# Substitutions in a minibinder designed against a DUF1493 domain-containing protein

The target is a DUF1493 domain-containing protein from Hymenobacter sp. CRA2.

Target sequence: MLLAVETHFPSAPRISWSSFQLFVAAQTSCETTVLTTEASVEEDMGVTGMEAEDLVKDLAVRFGIDVSGFVYEDYFYPEPHLFLDYSRYRIKPLKLGDLYQAALTGRLV

Starting binder sequence: SPKTNLDRLQRMIEEALQYAPSMSPEQAEFFLKQLERRLRRFKNSPDYEELYRLLERIFEIVEEARSQ

This is the structural model for those sequences.
Amino acid sequence: MLLAVETHFPSAPRISWSSFQLFVAAQTSCETTVLTTEASVEEDMGVTGMEAEDLVKDLAVRFGIDVSGFVYEDYFYPEPHLFLDYSRYRIKPLKLGDLYQAALTGRLV
Amino acid sequence: SPKTNLDRLQRMIEEALQYAPSMSPEQAEFFLKQLERRLRRFKNSPDYEELYRLLERIFEIVEEARSQ
């Protein structure tokens, strides 16, 4: 019979969720109550178009994320334009939690 | 920057007000939804209430033109 002291504390991630949230809040002006792991970057946070490109670039610089495989047009509508036909765009979901995982792993695809 | 983003949003709203009579209702609804989502981030700005009113005004103009 083996008895071991059981630990209940997982290893801390190298980037805390709260520090990630604070950086995103500073870049976007989102209130932190909006910034959950399940928040849609476009629908819930209201970050689209050029602002979405800027956020991804800022995250890449701040947290060392390789974004070379990330296709912005797959996840974000273009910068809003009066006569753009939005029905031609098929946008995949992107959540803030996905960006956090990319910061932890160093790659966003 | 937040200030730059709000300035850009304001210019987009003001430009849309100028062209509102030319927009189809479907395009206007989607466009205004995108701008409203973006504007929510600036609820604490002193400009928030006026910019929100301009979005409502754009929608009214588009609806009035459709009923003509």
């Amino acid at each position: 019979m083996l008895l071991a002291v059981e630990t209940h504390f997982p290893s801390a991630p190298r980037i805390s969720w709260s520090s990630f949230q604070l950086f995103v809040a500073a870049q976007t002006s989102c209130e932190t109550t909006v910034l959950t792991t399940e928040a849609s970057v476009e629908e819930d946070m209201g970050v689209t178009g050029m602002e979405a490109e800027d956020l991804v670039k800022d995250l890449a610089v701040r947290f060392g994320i390789d974004v070379s495989g990330f296709v912005y047009e797959d996840y974000f509508y273009p910068e809003p334009h009066l006569f753009l036909d939005y029905s031609r765009y098929r946008i995949k979901p992107l959540k803030l939690g996905d960006l956090y995982q990319a910061a932890l792993t160093g790659r966003l695809v | 920057s937040p200030k730059t983003n709000l300035d850009r949003l304001q210019r987009m709203i003001e430009e849309a007000l100028q062209y509102a009579p030319s927009m189809s209702p479907e395009q206007a609804e989607f466009f205004l939804k995108q701008l409203e989502r973006r504007l929510r981030r600036f609820k604490n700005s002193p400009d928030y209430e006026e910019l929100y009113r301009l979005l409502e005004r754009i929608f009214e103009i588009v609806e009035e033109a459709r009923s003509q």

All structures and effects on binding are computed, not measured, and reflect how a structure prediction model scores the interface.

Trial 1. E15M+Q34N+L35I+R38K. Binder Glu15, in helix 1, grazes target Leu82. In helix 2, Gln34 hydrogen-bonds to target Glu42, Leu35 rests on target Pro80, and Arg38 forms salt bridges with target Glu51 and Glu79. The variant is far inferior by the score, and the start remains the working design. No reliable binding mode emerges. Lysine keeps the charge but may be unable to span both carboxylates as arginine does.

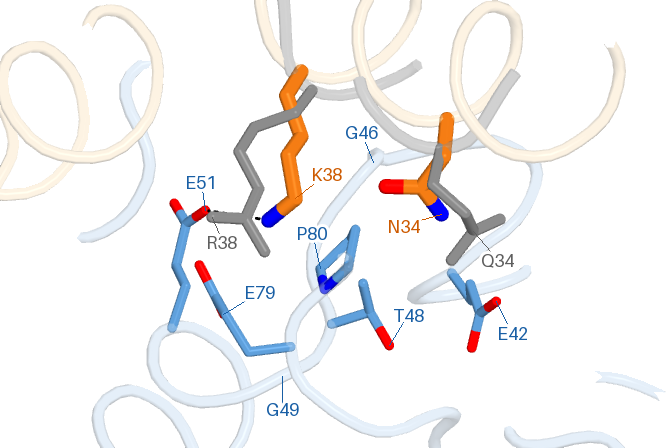
R38K and Q34N near target Glu42, Glu51 and Glu79, with old side chains gray, new ones orange and target residues blue. Here and below, any dashes link polar atoms that lie close in one sampled model; the discussion ignores those that don't recur across predictions.

Trial 2. P2F+N5H+R8F+S22Y. In helix 1, Pro2 brushes target Ser29, Asn5 hydrogen-bonds to target Glu51, Arg8 touches target Met50 and pairs with Glu79, and Ser22 has no steady partner. The modelled interaction gets weaker, and the set is dropped. Binder Phe2 reaches Ser29, while His5 and Phe8 still touch the target glutamates but lose the hydrogen bond and salt bridge. Ring packing probably compensates poorly on this acidic patch.

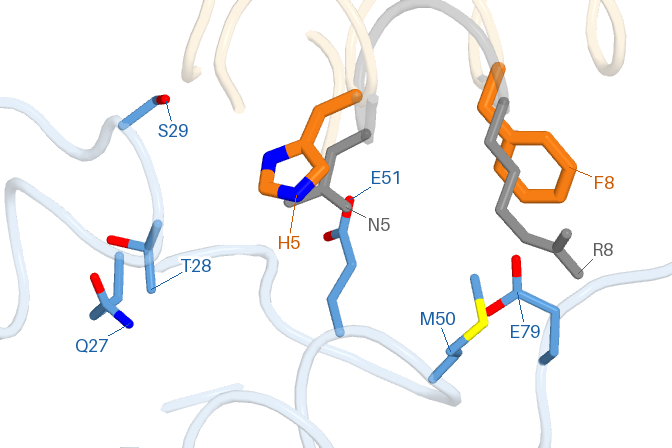
N5H and R8F beside target Met50, Glu51 and Glu79.

Trial 3. R8E+Q27F+Q34W+N44Q. Binder Arg8 pairs with target Glu79 and Gln34 bonds to target Glu42. Gln27, in helix 2, skims target Leu82 and Leu84, and Asn44, in the following loop, skims target Glu31. The combination is predicted to diminish binding and is not kept. Binder Phe27 settles against both leucines and Trp34 against target Thr48 and Pro80, but Glu8 disengages. Reversing a charge beside Glu79 plausibly outweighs the added packing.

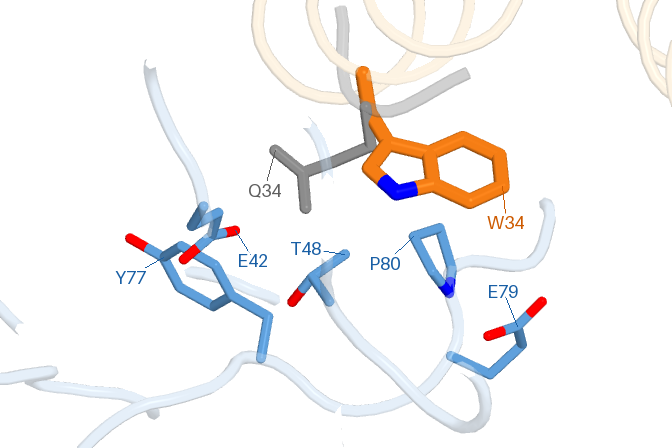
Q34W among target Glu42, Thr48 and Pro80.

Trial 4. N5R+Q27D+F30V+Q34L. Binder Asn5 and Gln34 bond to target Glu51 and Glu42, respectively, Gln27 lies at the edge of target Leu82 and Leu84, and Phe30, in helix 2, leans on target Tyr77 and Tyr86. The modelled interface improves, and this variant becomes the working design.

Binder Arg5 hydrogen-bonds to target Ser29 and the Gln27 backbone. Asp27 bonds to the backbone of target Tyr86, despite the like charge of nearby Asp85. Val30 retains both tyrosines, Leu34 fits against target Glu42, Tyr77 and Pro80, and binder Arg37 gains a salt bridge to Glu42. Nonpolar packing with new polar bonds on either side may explain the gain, though no substitution is isolated.

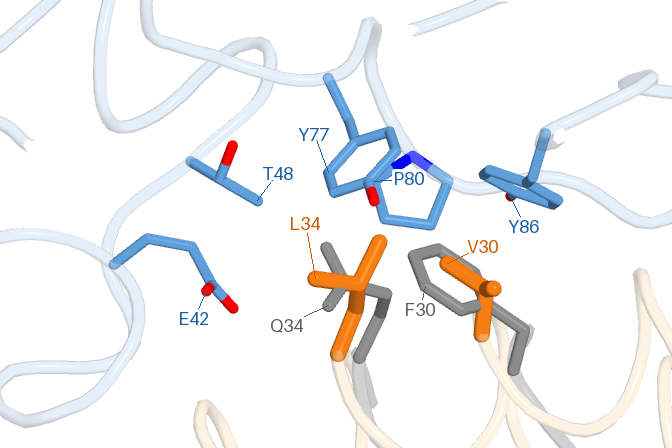
Q34L and F30V with target Glu42, Tyr77, Pro80 and Tyr86.

Trial 5. L34Q+R38V+K43D+N44R. Binder Leu34 sits against target Tyr77 and Pro80, Arg38 bridges target Glu51 and Glu79, and loop residues Lys43 and Asn44 both engage target Glu31. The modelled interface deteriorates sharply, so the working design stands. The binder cannot be placed with confidence. Gln34 was workable in the starting design, which casts more suspicion on the loss of positive charge at 38 and 43.

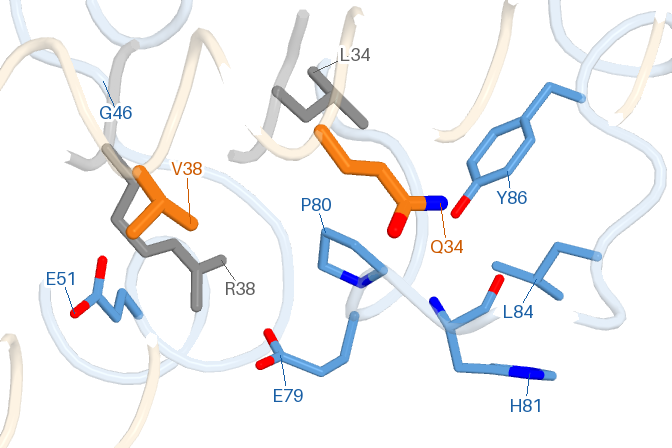
L34Q and R38V, overlaid on the earlier pose, with target Glu51, Glu79 and Pro80.

Trial 6. R5Y+M23T+L34F+R38F. Binder Arg5 bonds to target Gln27 and Ser29, Met23 in the loop between helices 1 and 2 touches target Leu82, Leu34 covers target Pro80, and Arg38 holds target Glu51 and Glu79. Predicted binding falls steeply, and nothing is carried forward. The pose is uncertain. Aromatic rings cannot reproduce arginine's salt bridges, and Phe34 may also crowd its site.

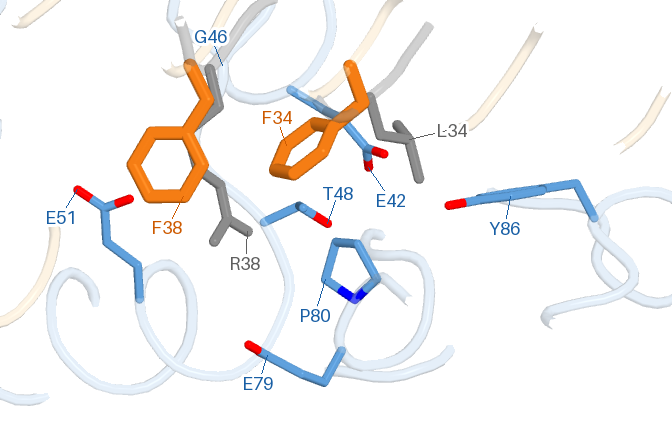
L34F and R38F near target Glu42, Glu51, Glu79 and Pro80.

Trial 7. P2E+D7A+D27N+F31W. Binder Pro2 grazes target Ser29, and Asp7 in helix 1 has no stable contact. Asp27 adjoins target Asp85 and Tyr86, and Phe31 in helix 2 lies across target Pro80, His81, Leu82 and Tyr86. The score is essentially unchanged, as is the working design. Binder Glu2 touches Ser29, Trp31 keeps the same partners, and Asn27 bonds to the target Leu84 and Tyr86 backbones. Removing the like-charge pair brings no evident benefit, suggesting that it costs little.

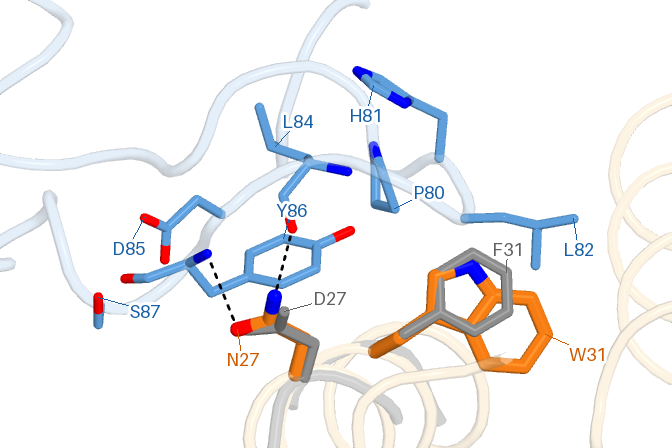
F31W and D27N along target Pro80, His81, Leu82, Asp85 and Tyr86.

Trial 8. R8K+L34F+R40L+F42Y. Binder Arg8 pairs with target Glu79 and Leu34 nestles by target Tyr77 and Pro80. Late in helix 2, Arg40 and Phe42 lightly touch target Glu43 and Ser29, respectively. The modelled interaction gets much weaker, and the variant is set aside. No dependable pose is found even with Arg38 present, so a bulky Phe34 or the shorter reach of Lys8 may be responsible.

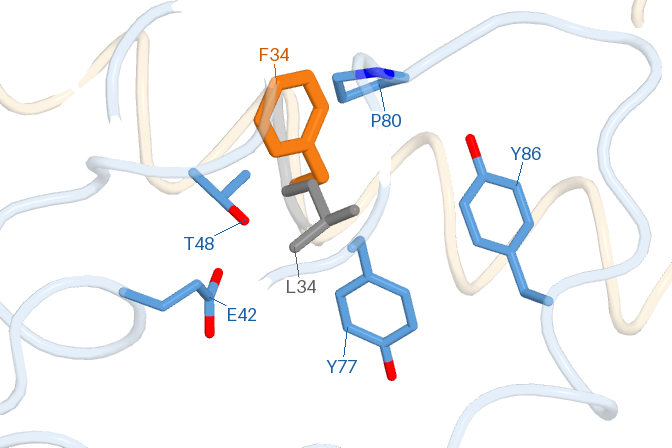
L34F, overlaid on the earlier pose, amid target Glu42, Thr48, Tyr77 and Pro80.

Trial 9. M12V+D27H+F31N+L34W. Binder Met12, in helix 1, joins Phe31 and Leu34 around target Pro80, while Asp27 bonds to the target Tyr86 backbone. By the score this set is markedly inferior, and it is discarded. The complex is poorly defined. Small, polar Asn31 probably cannot cover the surface that phenylalanine or tryptophan does, and the other contacts around Pro80 are disturbed at the same time.

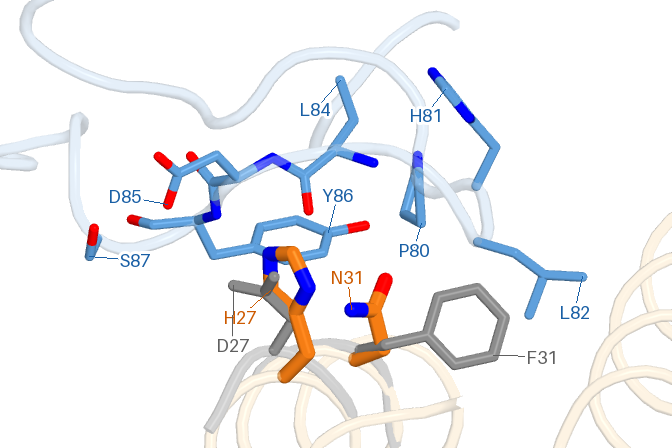
D27H and F31N, overlaid on the earlier pose, with target Pro80, Leu82, Asp85 and Tyr86.

Trial 10. Y19N+D27F+L34I+R37I. Binder Tyr19, in helix 1, rests on target Leu82, Asp27 bonds to target Tyr86, Leu34 contacts target Glu42, Tyr77 and Pro80, and Arg37 pairs with Glu42. These substitutions are predicted to diminish binding greatly and are not retained. Binder Phe27 spreads over target Leu82, Phe83, Leu84 and Tyr86 but forfeits the backbone bond. Ile34 loses Glu42 and Tyr77, Ile37 shifts to target Met45 and Gly46, and binder Leu35 leaves Pro80. The extra peripheral packing apparently cannot offset a loosened center.

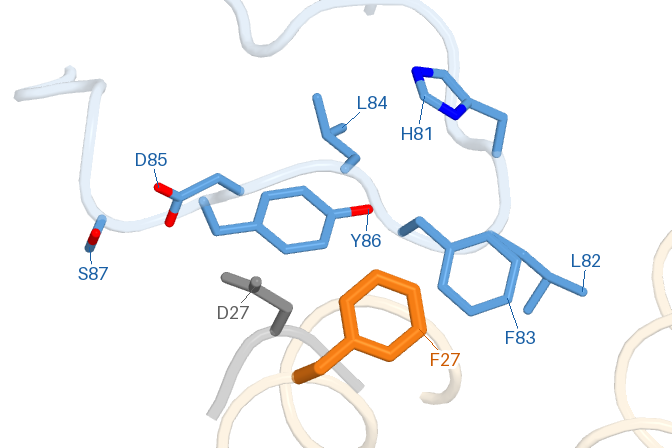
D27F beside target Leu82, Phe83, Leu84 and Tyr86.

Trial 11. M12I+Y19G+K33R+R37G. Binder Met12 touches target Pro80, Tyr19 touches target Leu82, Lys33 in helix 2 has no regular partner, and Arg37 pairs with target Glu42. The modelled interaction is about as strong as before, and the working design stays. The new residues make only glancing contacts, while binder Arg38 gains a hydrogen bond to target Thr48 and Arg40 to the target Glu43 backbone. The Tyr19 ring and Arg37 salt bridge thus seem dispensable, or at least replaceable.

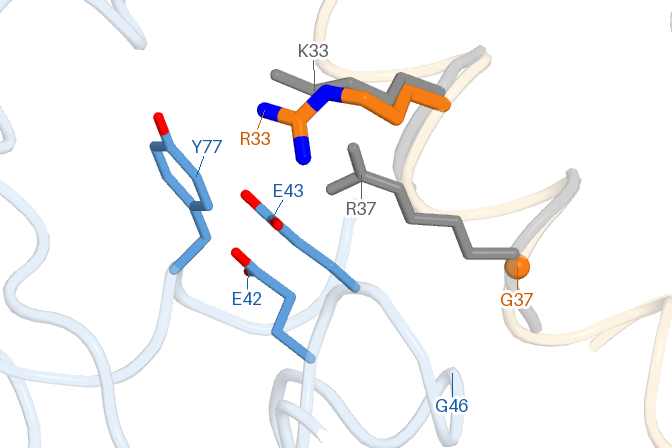
R37G and K33R near target Glu42, Glu43, Gly46 and Tyr77.

Trial 12. R5Y+L34F+L35A+R38K. Binder Arg5 bonds to target Gln27 and Ser29, Leu34 and Leu35 flank target Pro80, and Arg38 links target Glu51 and Glu79. A large deterioration of the modelled interface rules the set out. No convincing pose remains. Tyr5, Phe34 and Lys38 each recur from earlier poor variants, so their effects cannot be separated, and Ala35 presumably removes packing as well.

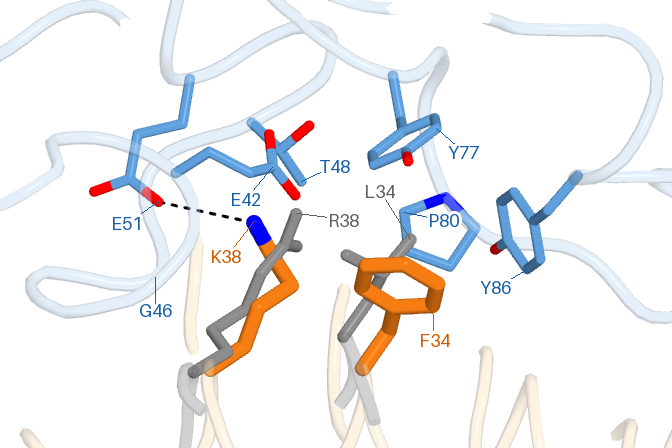
R38K and L34F with target Glu42, Glu51, Tyr77 and Pro80.

Trial 13. E15R+A16E+F31W+R37L. Binder Glu15 touches target Leu82 and its helix 1 neighbor Ala16 grazes it. Phe31 covers target Pro80 through Leu82, and Arg37 pairs with target Glu42. The variant scores as far inferior and is abandoned. Its placement is unreliable. Since Trp31 and the removal of Arg37 were each tolerated earlier, a likelier cause is Arg15 or Glu16, the latter placing a larger, charged side chain near nonpolar Leu82.

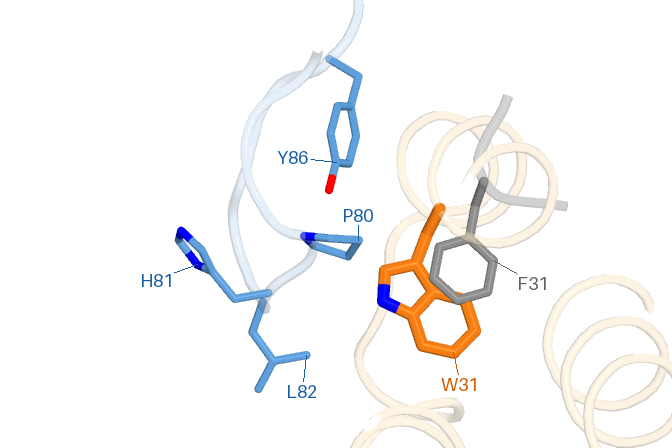
F31W against target Pro80, His81, Leu82 and Tyr86.

Trial 14. A16I+L34Y+R37Y+R41Y. Binder Ala16 skims target Leu82, and Leu34 and Arg37 meet target Glu42. Arg41, in helix 2, pairs with target Glu51 and bonds to the target Thr28, Met45 and Gly46 backbones. The modelled interaction weakens severely, leaving the working design in place. No credible arrangement is predicted. Tyrosines on successive helical turns may be too bulky to let this face approach the target.

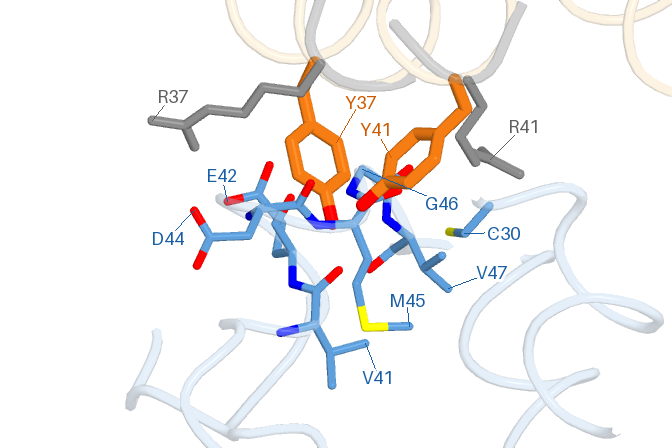
R41Y and R37Y, overlaid on the earlier pose, near target Cys30, Glu42, Met45 and Gly46.

Trial 15. P2E+R11K+I13L+N44K. Binder Pro2 brushes target Ser29, Arg11 and Ile13 in helix 1 make no lasting contact, and Asn44 hydrogen-bonds to target Glu31. Predicted binding holds roughly level, and the substitutions are not adopted. Binder Lys44 forms a salt bridge with Glu31, while the others remain marginal or out of contact. Trading one polar link for another at the rim probably changes little.

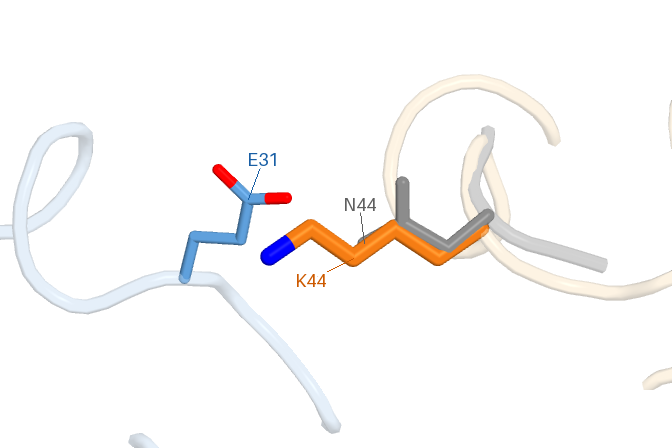
N44K beside target Glu31.

Trial 16. Y19G+S22K+R41N+F42Y. Binder Tyr19 lies on target Leu82, Ser22 is unengaged, Arg41 bonds to target Glu51 and nearby backbone, and Phe42 grazes target Ser29. The set is predicted to boost binding and becomes the working design.

Binder Lys22 now touches target Phe83, while Gly19 and Tyr42 make only light contacts. Asn41 sits against target Ser29 and Cys30 and keeps the Met45 backbone bond, and binder Arg5 gains contact with target Glu51. A compact polar residue may fit position 41 well enough to offset the lost salt bridge, although the credit is shared.

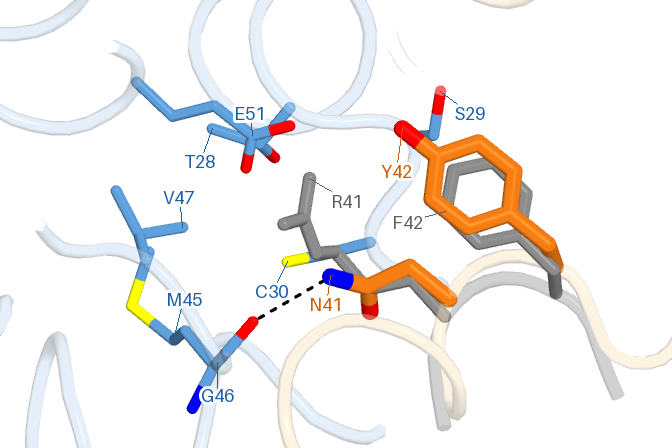
R41N and F42Y among target Ser29, Cys30, Met45 and Glu51.

Trial 17. R5H+M12F+M23L+N41Q. Binder Arg5 bonds to target Gln27 and Ser29, Met12 lies on target Glu79 and Pro80, Met23 meets target Leu82, and Asn41 bonds to the target Met45 backbone. The modelled interface deteriorates drastically, and the working design is kept. The pose becomes uncertain. His5 probably lacks arginine's reach, and Phe12 may crowd Pro80. Length alone would not explain a penalty for Gln41, since arginine was accommodated there.

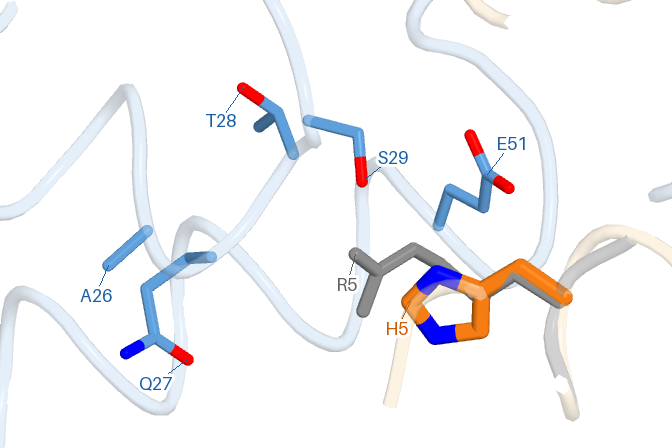
R5H, overlaid on the earlier pose, by target Gln27, Thr28, Ser29 and Glu51.

Trial 18. P2E+M12I+A16G+N44K. Binder Met12 contacts target Glu79 and Pro80, while Pro2, Ala16 and Asn44 only skim target Ser29, Leu82 and Glu31, respectively. The variant is superior by the score and becomes the working design.

Binder Glu2 hydrogen-bonds to Ser29, Ile12 keeps methionine's partners, and Gly16 and Lys44 remain peripheral. Leu34 gains contact with target Thr48 as Arg38 loses its bond to that residue's backbone. Apart from A16G, each substitution appeared earlier in a neutral set, so the gain may stem from Gly16 or the changed background. The contacts do not settle this.

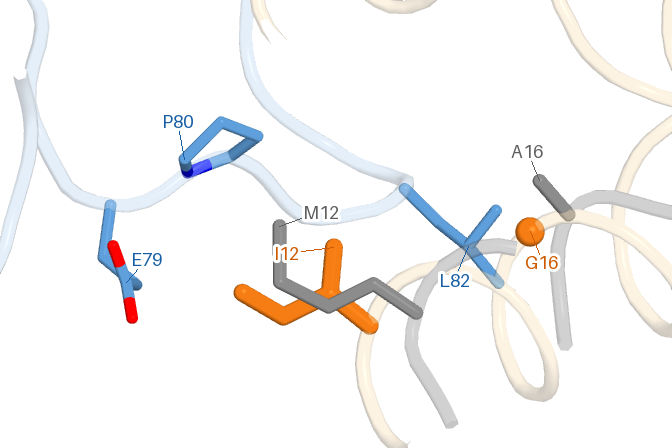
M12I and A16G near target Glu79, Pro80 and Leu82.

The design from trial 18, which accumulates the substitutions of trials 4, 16 and 18, is the best overall. It is far superior to the start by the score, and its interface is predicted with confidence.

Final binder sequence: SEKTRLDRLQRIIEEGLQGAPKMSPEDAEVFLKLLERRLRNYKKSPDYEELYRLLERIFEIVEEARSQ

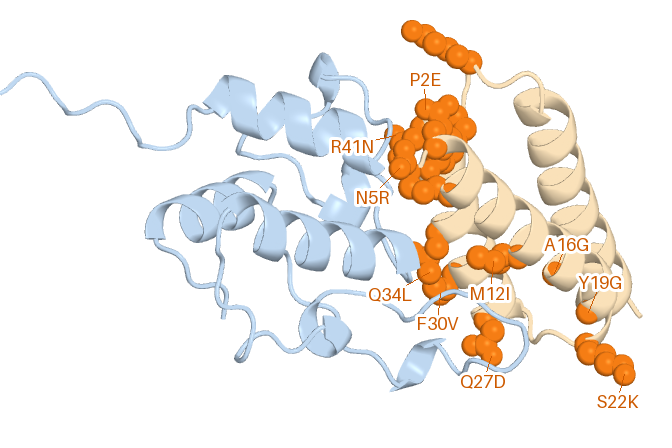
The final complex, with the target pale blue, the binder pale orange and side chains that differ from the start as orange spheres.

The predictions favor a nonpolar center over target Tyr77, Pro80 and Tyr86, built from binder Ile12, Val30, an aromatic residue at 31, Leu34 and Leu35. Around it they favor arginines facing the target's acidic surface. In the final model, binder Arg38 pairs with target Glu51 and Glu79, Arg8 with Asp54, and the more replaceable Arg37 with Glu42.

Hydrogen bonds secure the edges, running from binder Glu2 and Arg5 to target Ser29, Asp27 to the target Tyr86 backbone, Asn41 to the target Met45 backbone, and Tyr42 to target Glu51. Small residues appear to suit binder positions 16 and 19, near target Leu82.

The predictions disfavor replacing binder Arg8 or Arg38, even with lysine, as well as rings at 5 or 34, a small polar residue at 31 and larger side chains at 16. All these preferences are inferred from substitutions made in groups, and none is tested experimentally.